# Design review: an antibody Fv against a pentatricopeptide repeat-containing protein from Pentapetalae

Target sequence, possibly one domain of the protein: MVDLLSRSGRLKTAYELLKLMPVEPHARAWGALLGACKLHCNIEIGELVASKLLEIEPQNAGNYVLLSNIYAAAERWLDISLVRNKMKERGVKKIPGRSWISSEG

Starting antibody Fv, heavy chain (HC) and light chain (LC): VH: EVQLVESGGGLVQPKGSLKLSCATSGFNFEYSDMHWVRQAPGKDLEWVARIRLELEDSATYYAASVKDRITISRDDSQSMLYLEMNSLRSEDTAMYYCVRSSKGVFSPSRIFWGQGTTLTVSS VL: EIQMTQTTSSLSASLGDRVTISCRASQDIRNKLNWYQQQPDGAVKLLIYYASYLASGVPSRFSGSGSGTDYSLTITNLEQEDIATYFCQQGYSNYWTFGGGTKLEIK

In silico complex, binder last:
Amino acid sequence: MVDLLSRSGRLKTAYELLKLMPVEPHARAWGALLGACKLHCNIEIGELVASKLLEIEPQNAGNYVLLSNIYAAAERWLDISLVRNKMKERGVKKIPGRSWISSEG
Amino acid sequence: EVQLVESGGGLVQPKGSLKLSCATSGFNFEYSDMHWVRQAPGKDLEWVARIRLELEDSATYYAASVKDRITISRDDSQSMLYLEMNSLRSEDTAMYYCVRSSKGVFSPSRIFWGQGTTLTVSS
Amino acid sequence: EIQMTQTTSSLSASLGDRVTISCRASQDIRNKLNWYQQQPDGAVKLLIYYASYLASGVPSRFSGSGSGTDYSLTITNLEQEDIATYFCQQGYSNYWTFGGGTKLEIK
Repeated sequence: MVDLLSRSGRLKTAYELLKLMPVEPHARAWGALLGACKLHCNIEIGELVASKLLEIEPQNAGNYVLLSNIYAAAERWLDISLVRNKMKERGVKKIPGRSWISSEG
Repeated sequence: EVQLVESGGGLVQPKGSLKLSCATSGFNFEYSDMHWVRQAPGKDLEWVARIRLELEDSATYYAASVKDRITISRDDSQSMLYLEMNSLRSEDTAMYYCVRSSKGVFSPSRIFWGQGTTLTVSS
Repeated sequence: EIQMTQTTSSLSASLGDRVTISCRASQDIRNKLNWYQQQPDGAVKLLIYYASYLASGVPSRFSGSGSGTDYSLTITNLEQEDIATYFCQQGYSNYWTFGGGTKLEIK
């Protein structure tokens, strides 16, 4: 249900359903919703989802990349710098063989 | 342009009740946390209450000094914030400000204040 | 509850001066500290957020610094419009708290 709502762009409904779910694993569903927020350029829900997801998976570099891409689409350049600083602070390792800047195009 | 306009203040007798309103525009109210902050004449700013956005279950937080006498609420369809106050006391006399906050995941709150509305509790 | 202390309640300075206002938290607040300017008519605006970032439209002669429990607001080249009361506030907790304020007067 959550994956279908996320792909269809019903991001608010997907967020509400995720919050009502009683159990793990939330990370994959939150991750799918974050990807949908990037695809649909929804910064407001994207920030809420990213907050939950980074609490659950603080070492997953992909989540920081998605959040940075959402901020880039909204031209929120200071926020991108802070994401990078937080990754460094937390020791989050980049995906091997991929440049952070190159993956944004 | 961000606007926050408080109303509903006035003169009230002790043990009375009052409901303050804040009409907002120029921002995504449904994705914002909202606050009430007050300042008694010649005194410091005192945070009163916070209500979270609906997607965070509209969770409420109250200063200990006002707990159980005050209710913060929101109407997202009308972009309105409310503060209902009961069992009013002379120490509730103050200017009451409506305050909006929102933040990025790692970054700074965007905080905007209204102009305030005055509540006077007479003896 | 997190206590915020501004030990200086009032301050007199001359136009063009540099002043520094201190604020101390009762615990580490991880730079989640804001500074506000309150005009004599009661209007309040955000000056500094996250300890050191200028809010939109704030002149660069305002700056914030500090970390952990100790924070400062610095105003350089004081102007007449800077007559105001300055408050610090922690946003680390869901329960906000304010410092006692520092009233700035120009002699």

Every structure and every binding effect described here is a computational prediction, not a measurement. Residues are numbered sequentially along each chain.

## Step 1: HC p.Val105Lys

Modelled in complex with the target, the HC p.Val105Lys variant was seemingly no different as a binder, so the current lead stayed the starting design. Val105, in CDR-H3, had packed against target Glu47 and Leu67, and its backbone had hydrogen-bonded to Tyr71. Lys105 made only slight contact with Ser51 and Glu55. Elsewhere, HC Lys103 gained a salt bridge with target Glu44, and HC Asn28 packed there too. Those gains may have offset the loss.

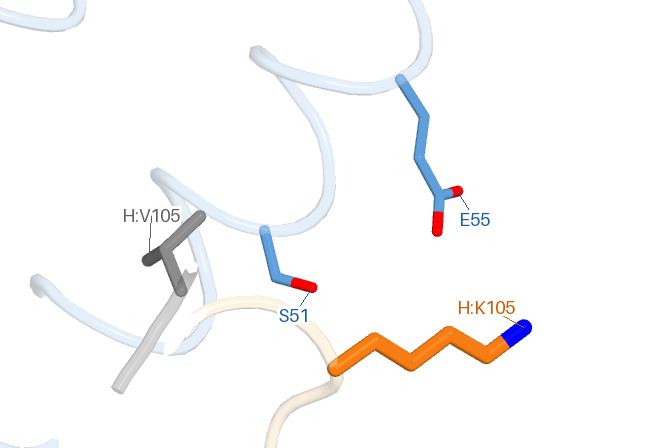
HC p.Val105Lys, with the old side chain in gray, the new one in orange and target residues Ser51 and Glu55 in blue. In every panel, a dashed line is a polar contact in that particular model; the description keeps to bonds found in a majority of the models.

## Step 2: HC p.Phe106His

With p.Phe106His present, the binder's hold on the target was predicted to stay about the same, and the mutation was not kept. Phe106, in CDR-H3, had packed on target Leu54, Tyr64, Leu82, Val83 and Lys86. His106 kept the last three. HC Val105 moved onto Leu54 but left Glu47, while LC Tyr50 gained a hydrogen bond to Glu89. Histidine is smaller and more polar than phenylalanine, but it is still an aromatic ring, which may be why much of the contact survived.

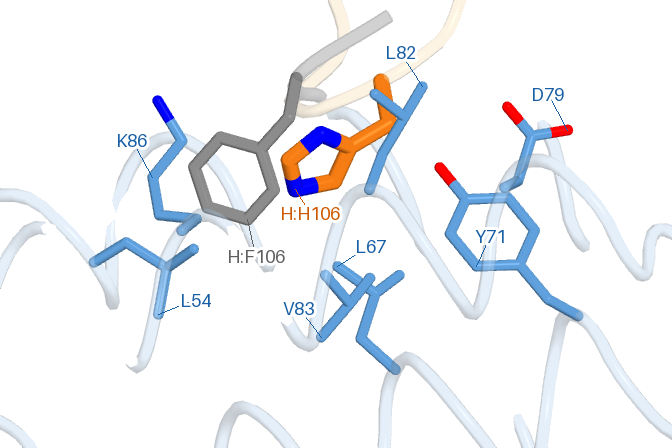
HC p.Phe106His beside target residues Leu54, Leu67, Tyr71, Asp79, Leu82, Val83 and Lys86.

## Step 3: HC p.Tyr31Arg with HC p.Gly104Leu

When these two mutations were put into the binder together, predicted affinity fell far, and the current lead stood. Tyr31, in CDR-H1, had packed on target Glu44 and Ile45. Gly104, in CDR-H3, had only skimmed Glu47, Tyr71, Arg76 and Asp79. The model could not place the double mutant with confidence, so there are no new contacts to interpret, and the loss cannot be assigned to either change.

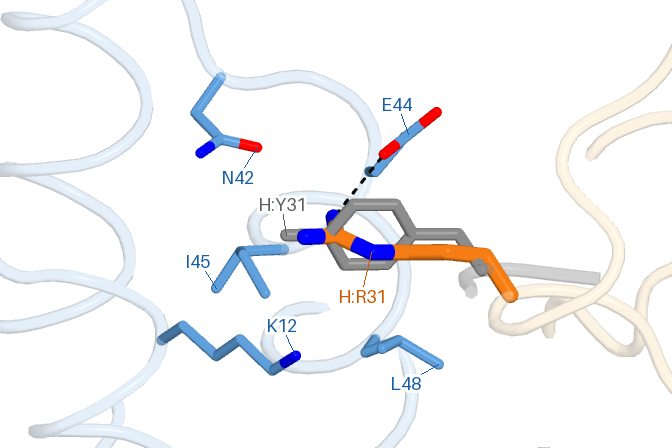
HC p.Tyr31Arg near target residues Lys12, Asn42, Glu44, Ile45 and Leu48.

## Step 4: LC p.Tyr49Ala

When it came to p.Tyr49Ala, predicted binding got better, and this variant became the current lead. Tyr49 is a framework residue next to CDR-L2. Its large ring had made only passing contact with target Leu78, and Ala49 made no steady contact at all. The contacts do not explain the gain; they show only that little was given up.

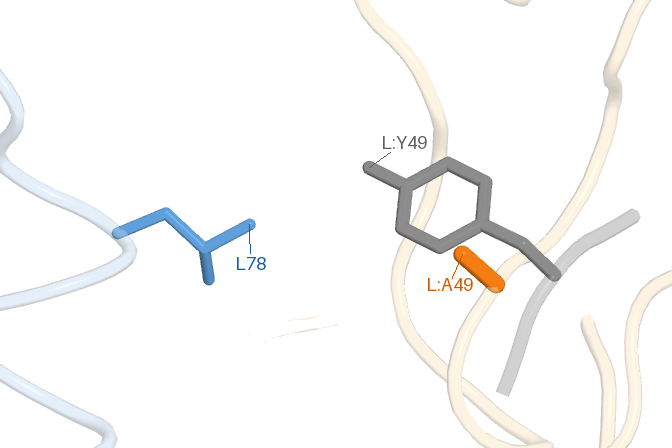
LC p.Tyr49Ala near target residue Leu78.

## Step 5: LC p.Tyr53Asn

With p.Tyr53Asn introduced into that lead, the model showed steady binding, and the mutation was not carried forward. Tyr53, in CDR-L2, had packed on target Leu78 and Leu82 and hydrogen-bonded to Asn85. Asn53 held none of these contacts. Asparagine is shorter and has no ring, which may account for the lost packing, but the contacts do not show what made up for it.

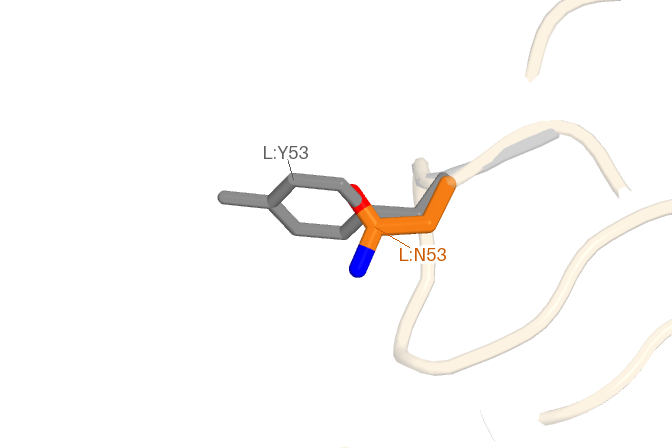
LC p.Tyr53Asn, with the old binder laid onto the new pose and no target residue close enough to be drawn.

## Step 6: HC p.Glu56Gln, HC p.Gly104Arg and HC p.Val105Leu

Modelled in complex with the target, the triple variant was seemingly a weaker binder, and the current lead was unchanged. Glu56, in CDR-H2, had hydrogen-bonded to target Tyr15; Gln56 only brushed Tyr15, Lys19 and Leu48. Arg104 formed a salt bridge with Glu47 but also sat near the like-charged Arg76. Leu105 packed on Ala50, Ser51 and Leu54 instead of Glu47 and Leu67. HC Leu53 also lost its packing on Leu48. The three changes came together, so none can be singled out.

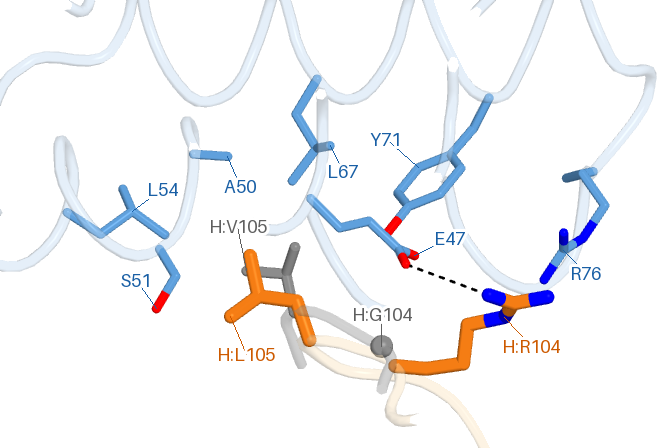
HC p.Val105Leu and p.Gly104Arg near target residues Glu47, Ala50, Ser51, Leu54, Leu67, Tyr71 and Arg76.

## Step 7: HC p.Tyr31His

With p.Tyr31His present, the binder's hold on the target was predicted to loosen, and the mutation was dropped. Tyr31 had packed on target Glu44 and Ile45; His31 kept only Glu44. Nearby, the salt bridge to target Lys12 passed from HC Glu30 to HC Glu54. The smaller, more polar histidine ring probably suits the hydrophobic Ile45 less well.

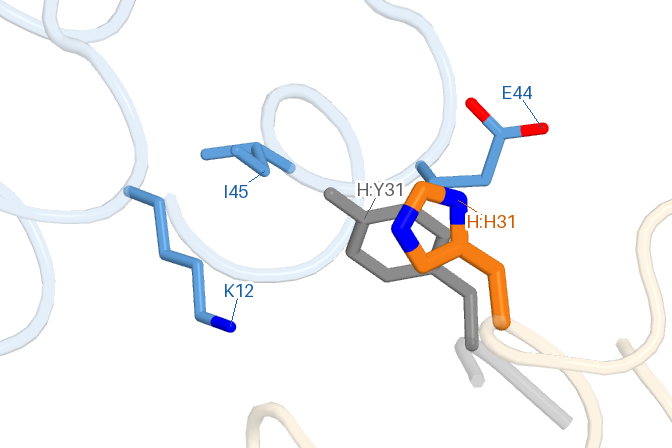
HC p.Tyr31His near target residues Lys12, Glu44 and Ile45.

## Step 8: LC p.Tyr50Gln

When p.Tyr50Gln was put into the binder, predicted affinity rose, and the variant became the current lead, on top of LC p.Tyr49Ala. Tyr50, in CDR-L2, had only grazed target Lys86, and Gln50 made no steady contact. LC Tyr53 also stopped packing on Leu82. The listed contacts went down rather than up, so they leave the gain unexplained.

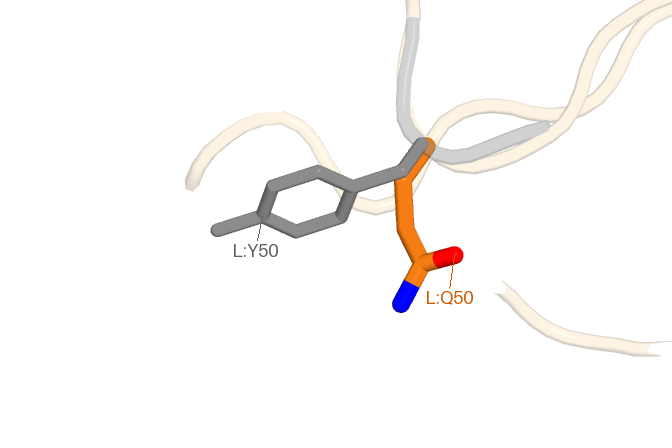
LC p.Tyr50Gln, with the old binder laid onto the new pose and no target residue close enough to be drawn.

## Step 9: HC p.Tyr31Val

When it came to p.Tyr31Val, predicted binding got worse, and the lead from step 8 stood. As with histidine, Val31 still packed on target Glu44 but lost Ile45. Valine is hydrophobic, so greasiness alone was apparently not enough; tyrosine's larger aromatic side chain seems to matter for covering both residues.

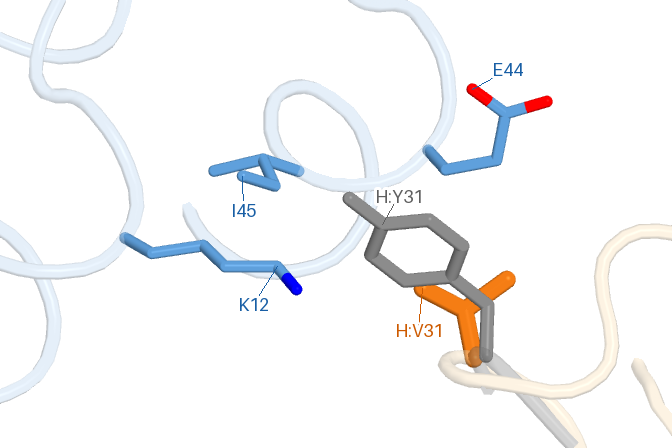
HC p.Tyr31Val near target residues Lys12, Glu44 and Ile45.

## Step 10: HC p.Glu56Ala, HC p.Val105Ile and LC p.Trp96Ser

With these three mutations introduced, the model showed far looser binding, and none was kept. Glu56 had hydrogen-bonded to target Tyr15 and formed a salt bridge with Lys19. Val105 had packed on Glu47 and Leu67. LC Trp96, in CDR-L3, had no steady target contact. The variant could not be posed with confidence. Alanine cannot replace the charge of Glu56, but the combination does not show how much that contributed.

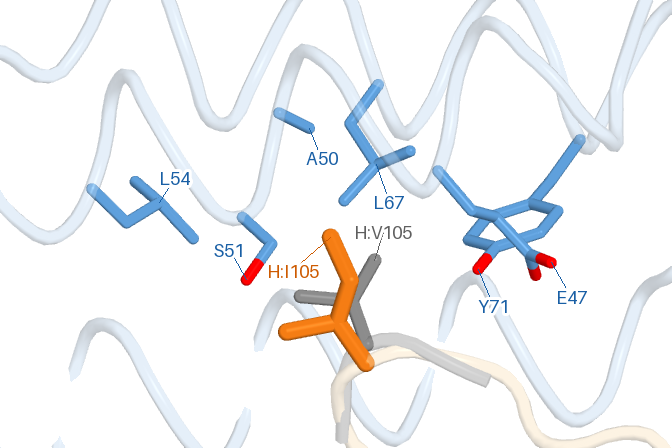
HC p.Val105Ile near target residues Glu47, Ala50, Ser51, Leu54, Leu67 and Tyr71.

## Step 11: LC p.Lys32Glu

Modelled in complex with the target, the p.Lys32Glu variant was seemingly a weaker binder, so the mutation was not kept. Position 32 lies in CDR-L1, and neither Lys32 nor Glu32 held a steady target contact. Other residues gained packing: HC Val105 on target Leu54, HC Phe106 on Leu67 and LC Tyr53 on Leu82. The contacts do not account for the decline.

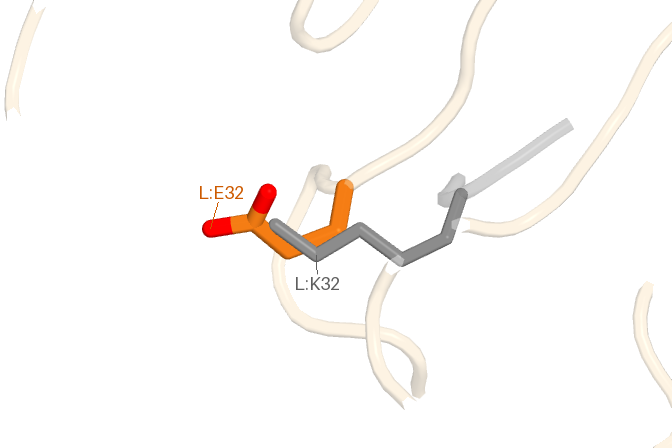
LC p.Lys32Glu, with no target residue close enough to be drawn.

## Step 12: LC p.Lys32Glu with LC p.Tyr53Asn

With both mutations present, the binder's hold on the target was predicted to tighten, and the pair joined the current lead. Glu32 now formed a salt bridge with target Lys86, a natural match of opposite charges. Asn53 packed on Leu82 and hydrogen-bonded to Asn85, where Tyr53 had lacked steady contact. HC Asn28 and HC Lys103 gained contacts at Glu44, while HC Val105 lost Glu47 and Leu67. Glu32 alone had looked worse in this same background, so the benefit appears to depend on the pairing.

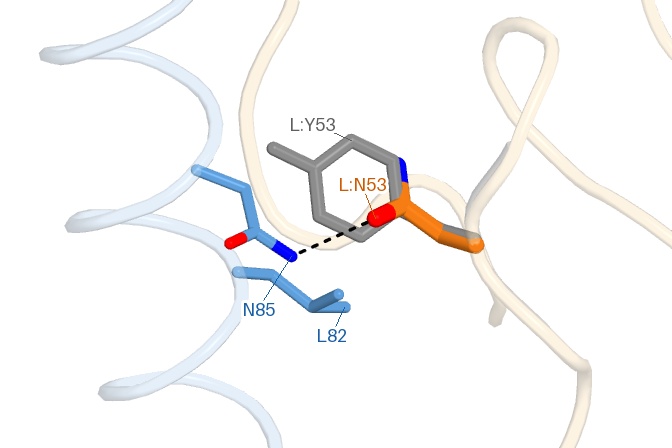
LC p.Tyr53Asn near target residues Leu82 and Asn85, with the old binder laid onto the new pose.

## Step 13: HC p.Arg52Lys

When p.Arg52Lys was put into the binder, predicted affinity fell far, and the current lead was retained. Position 52, in CDR-H2, had no steady target contact with either side chain. HC Asn28 and HC Lys103 lost their contacts with target Glu44, but it is doubtful that this explains so large a drop. Positive charge was conserved, so charge alone is not the answer either.

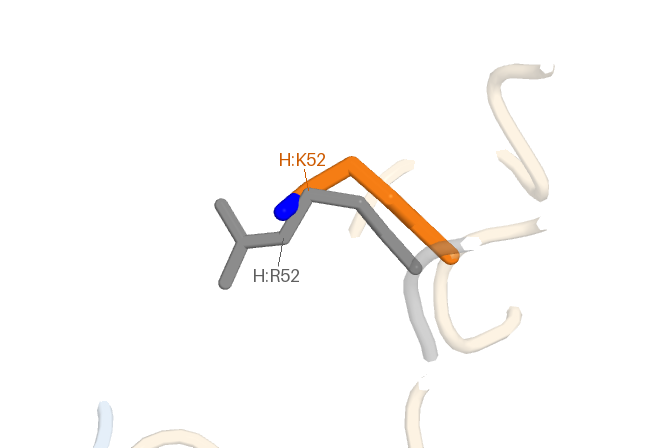
HC p.Arg52Lys, with no target residue close enough to be drawn.

## Step 14: LC p.Glu32Ser

When it came to p.Glu32Ser, predicted binding got worse, and Glu32 was retained. Ser32 lost the salt bridge with target Lys86, as expected of a short, uncharged side chain. HC Lys103 also lost its salt bridges with Glu44 and Glu47, while HC Phe106 gained packing on Leu82.

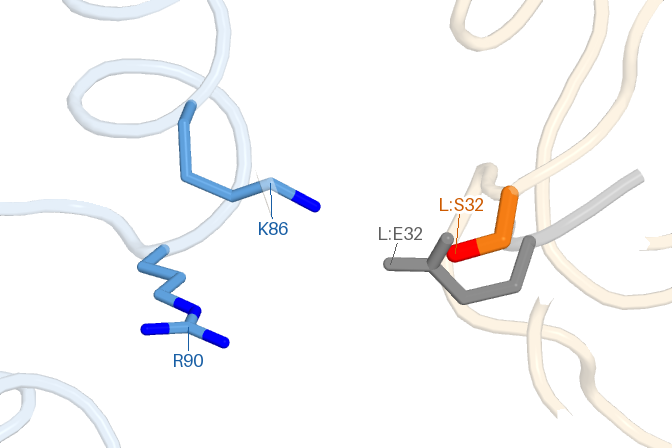
LC p.Glu32Ser near target residues Lys86 and Arg90.

## Step 15: HC p.Tyr31Arg, HC p.Phe106Val and LC p.Asn31Asp

With these three mutations introduced, the model showed far looser binding, and the current lead stood. Arg31 kept its packing on target Glu44 and added a salt bridge there. Val106 packed on Tyr71, Leu82 and Val83, but Phe106's contacts with Ala50, Ser51, Tyr64, Leu67 and Lys86 were lost. LC Asp31, in CDR-L1, no longer packed on Glu89, perhaps because both are negatively charged. The whole pose shifted: HC Asn28 lost Glu44 and HC Glu30 lost Lys12, though HC Val105 gained Glu47 and Ala50. The effects cannot be separated.

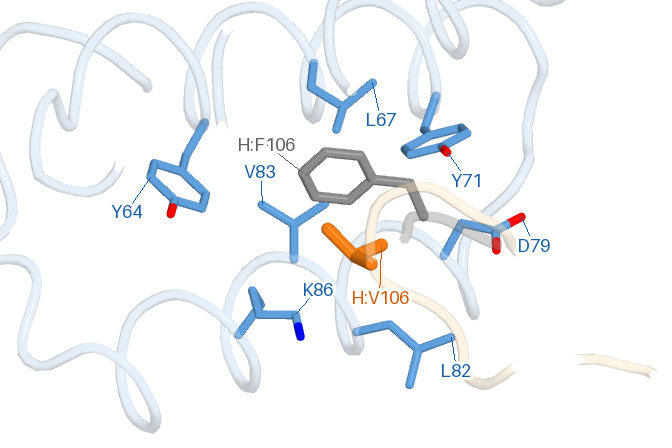
HC p.Phe106Val near target residues Tyr64, Leu67, Tyr71, Asp79, Leu82, Val83 and Lys86.

## Step 16: HC p.Leu53Val, HC p.Ser102Gly and HC p.Lys103Ala

Modelled in complex with the target, the triple variant was seemingly a stronger binder, and it became the current lead. Position 53, in CDR-H2, brushed target Leu48 before and after. Position 102, in CDR-H3, had no steady contact either way. Lys103 had packed on Glu44 and Leu48 and formed salt bridges with Glu44 and Glu47; Ala103 kept only Leu48. HC Val105 now packed on Glu47 and bonded to it backbone to backbone, though it lost Ser51 and Leu54. HC Glu56 gained a salt bridge with Lys19, while HC Asn28 stopped packing on Glu44. The smaller Ala103 may have eased this rearrangement, but the credit belongs to the set.

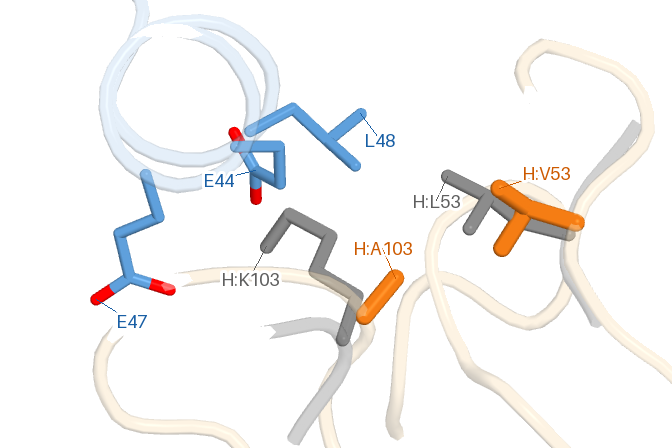
HC p.Lys103Ala and p.Leu53Val near target residues Glu44, Glu47 and Leu48.

## Step 17: HC p.Glu56Pro with HC p.Ser109Phe

With both mutations present, the binder's hold on the target was predicted to loosen greatly, and neither was kept. Glu56 had hydrogen-bonded to target Tyr15, packed on Lys19 and formed salt bridges with Lys19 and Lys52. Pro56, which has no charge to offer those lysines, only skimmed Lys19 and Leu20. HC Leu55 lost its backbone hydrogen bond to Lys19 and its packing on Leu48, and HC Asp57 lost its salt bridge with Lys19. In CDR-H3, Phe109 packed on Leu82, which Ser109 had only brushed. Small gains by HC Asn28, HC Val105 and LC Gln50 did not compensate. The pairing leaves the blame shared.

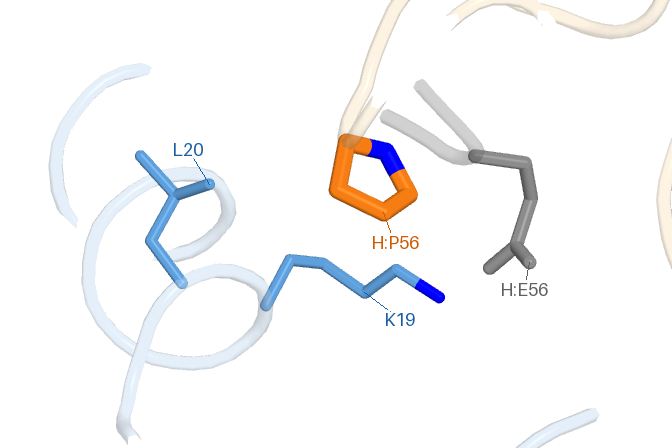
HC p.Glu56Pro near target residues Lys19 and Leu20, with the old binder laid onto the new pose.

## The overall best

The lead from step 16 finished as the best design, predicted to bind far better than the start. It carries LC p.Lys32Glu, p.Tyr49Ala, p.Tyr50Gln and p.Tyr53Asn, and HC p.Leu53Val, p.Ser102Gly and p.Lys103Ala.

Final antibody Fv: VH: EVQLVESGGGLVQPKGSLKLSCATSGFNFEYSDMHWVRQAPGKDLEWVARIRVELEDSATYYAASVKDRITISRDDSQSMLYLEMNSLRSEDTAMYYCVRSGAGVFSPSRIFWGQGTTLTVSS VL: EIQMTQTTSSLSASLGDRVTISCRASQDIRNELNWYQQQPDGAVKLLIAQASNLASGVPSRFSGSGSGTDYSLTITNLEQEDIATYFCQQGYSNYWTFGGGTKLEIK

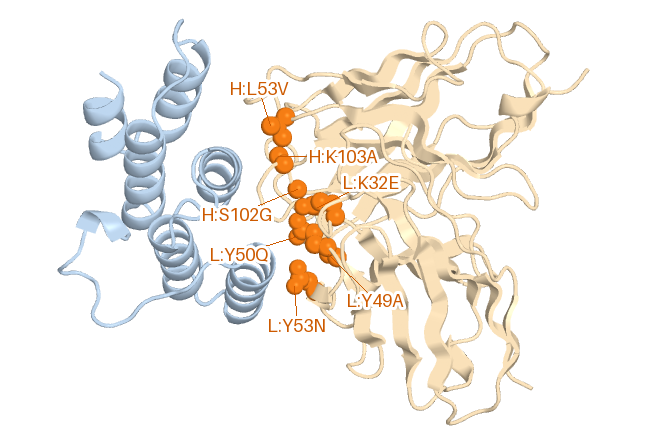
The whole final complex, with the target in pale blue, the binder in pale orange and the side chains that differ from the start as orange spheres.

## What this target wants from a binder

The predictions favor acidic heavy-chain residues facing the target's lysines: Glu30 toward Lys12, Glu56 toward Lys19 and Lys52, and Asp57 toward Lys19. Every replacement of Glu56 fared worse, though always alongside other mutations.

At HC position 31 they favor tyrosine, which covers both Glu44 and Ile45. Histidine and valine each lost ground alone; arginine did so only in combinations. HC position 106 favors an aromatic ring against Leu82, Val83 and Lys86. Histidine was tolerated, while valine failed only in company. HC position 105 is less clear: lysine changed little, and leucine and isoleucine were never tested alone.

On the light chain, Glu32 toward Lys86 works with Asn53 toward Leu82 and Asn85, and is best treated as part of that pair. Tyrosine is not needed at LC positions 49 and 50. Small residues at HC 102 and 103 are favored only as part of their set.

It is best to avoid removing the acidic charge at HC 56, shrinking HC Tyr31, or swapping HC Arg52 for lysine, even though the contacts do not explain that last penalty.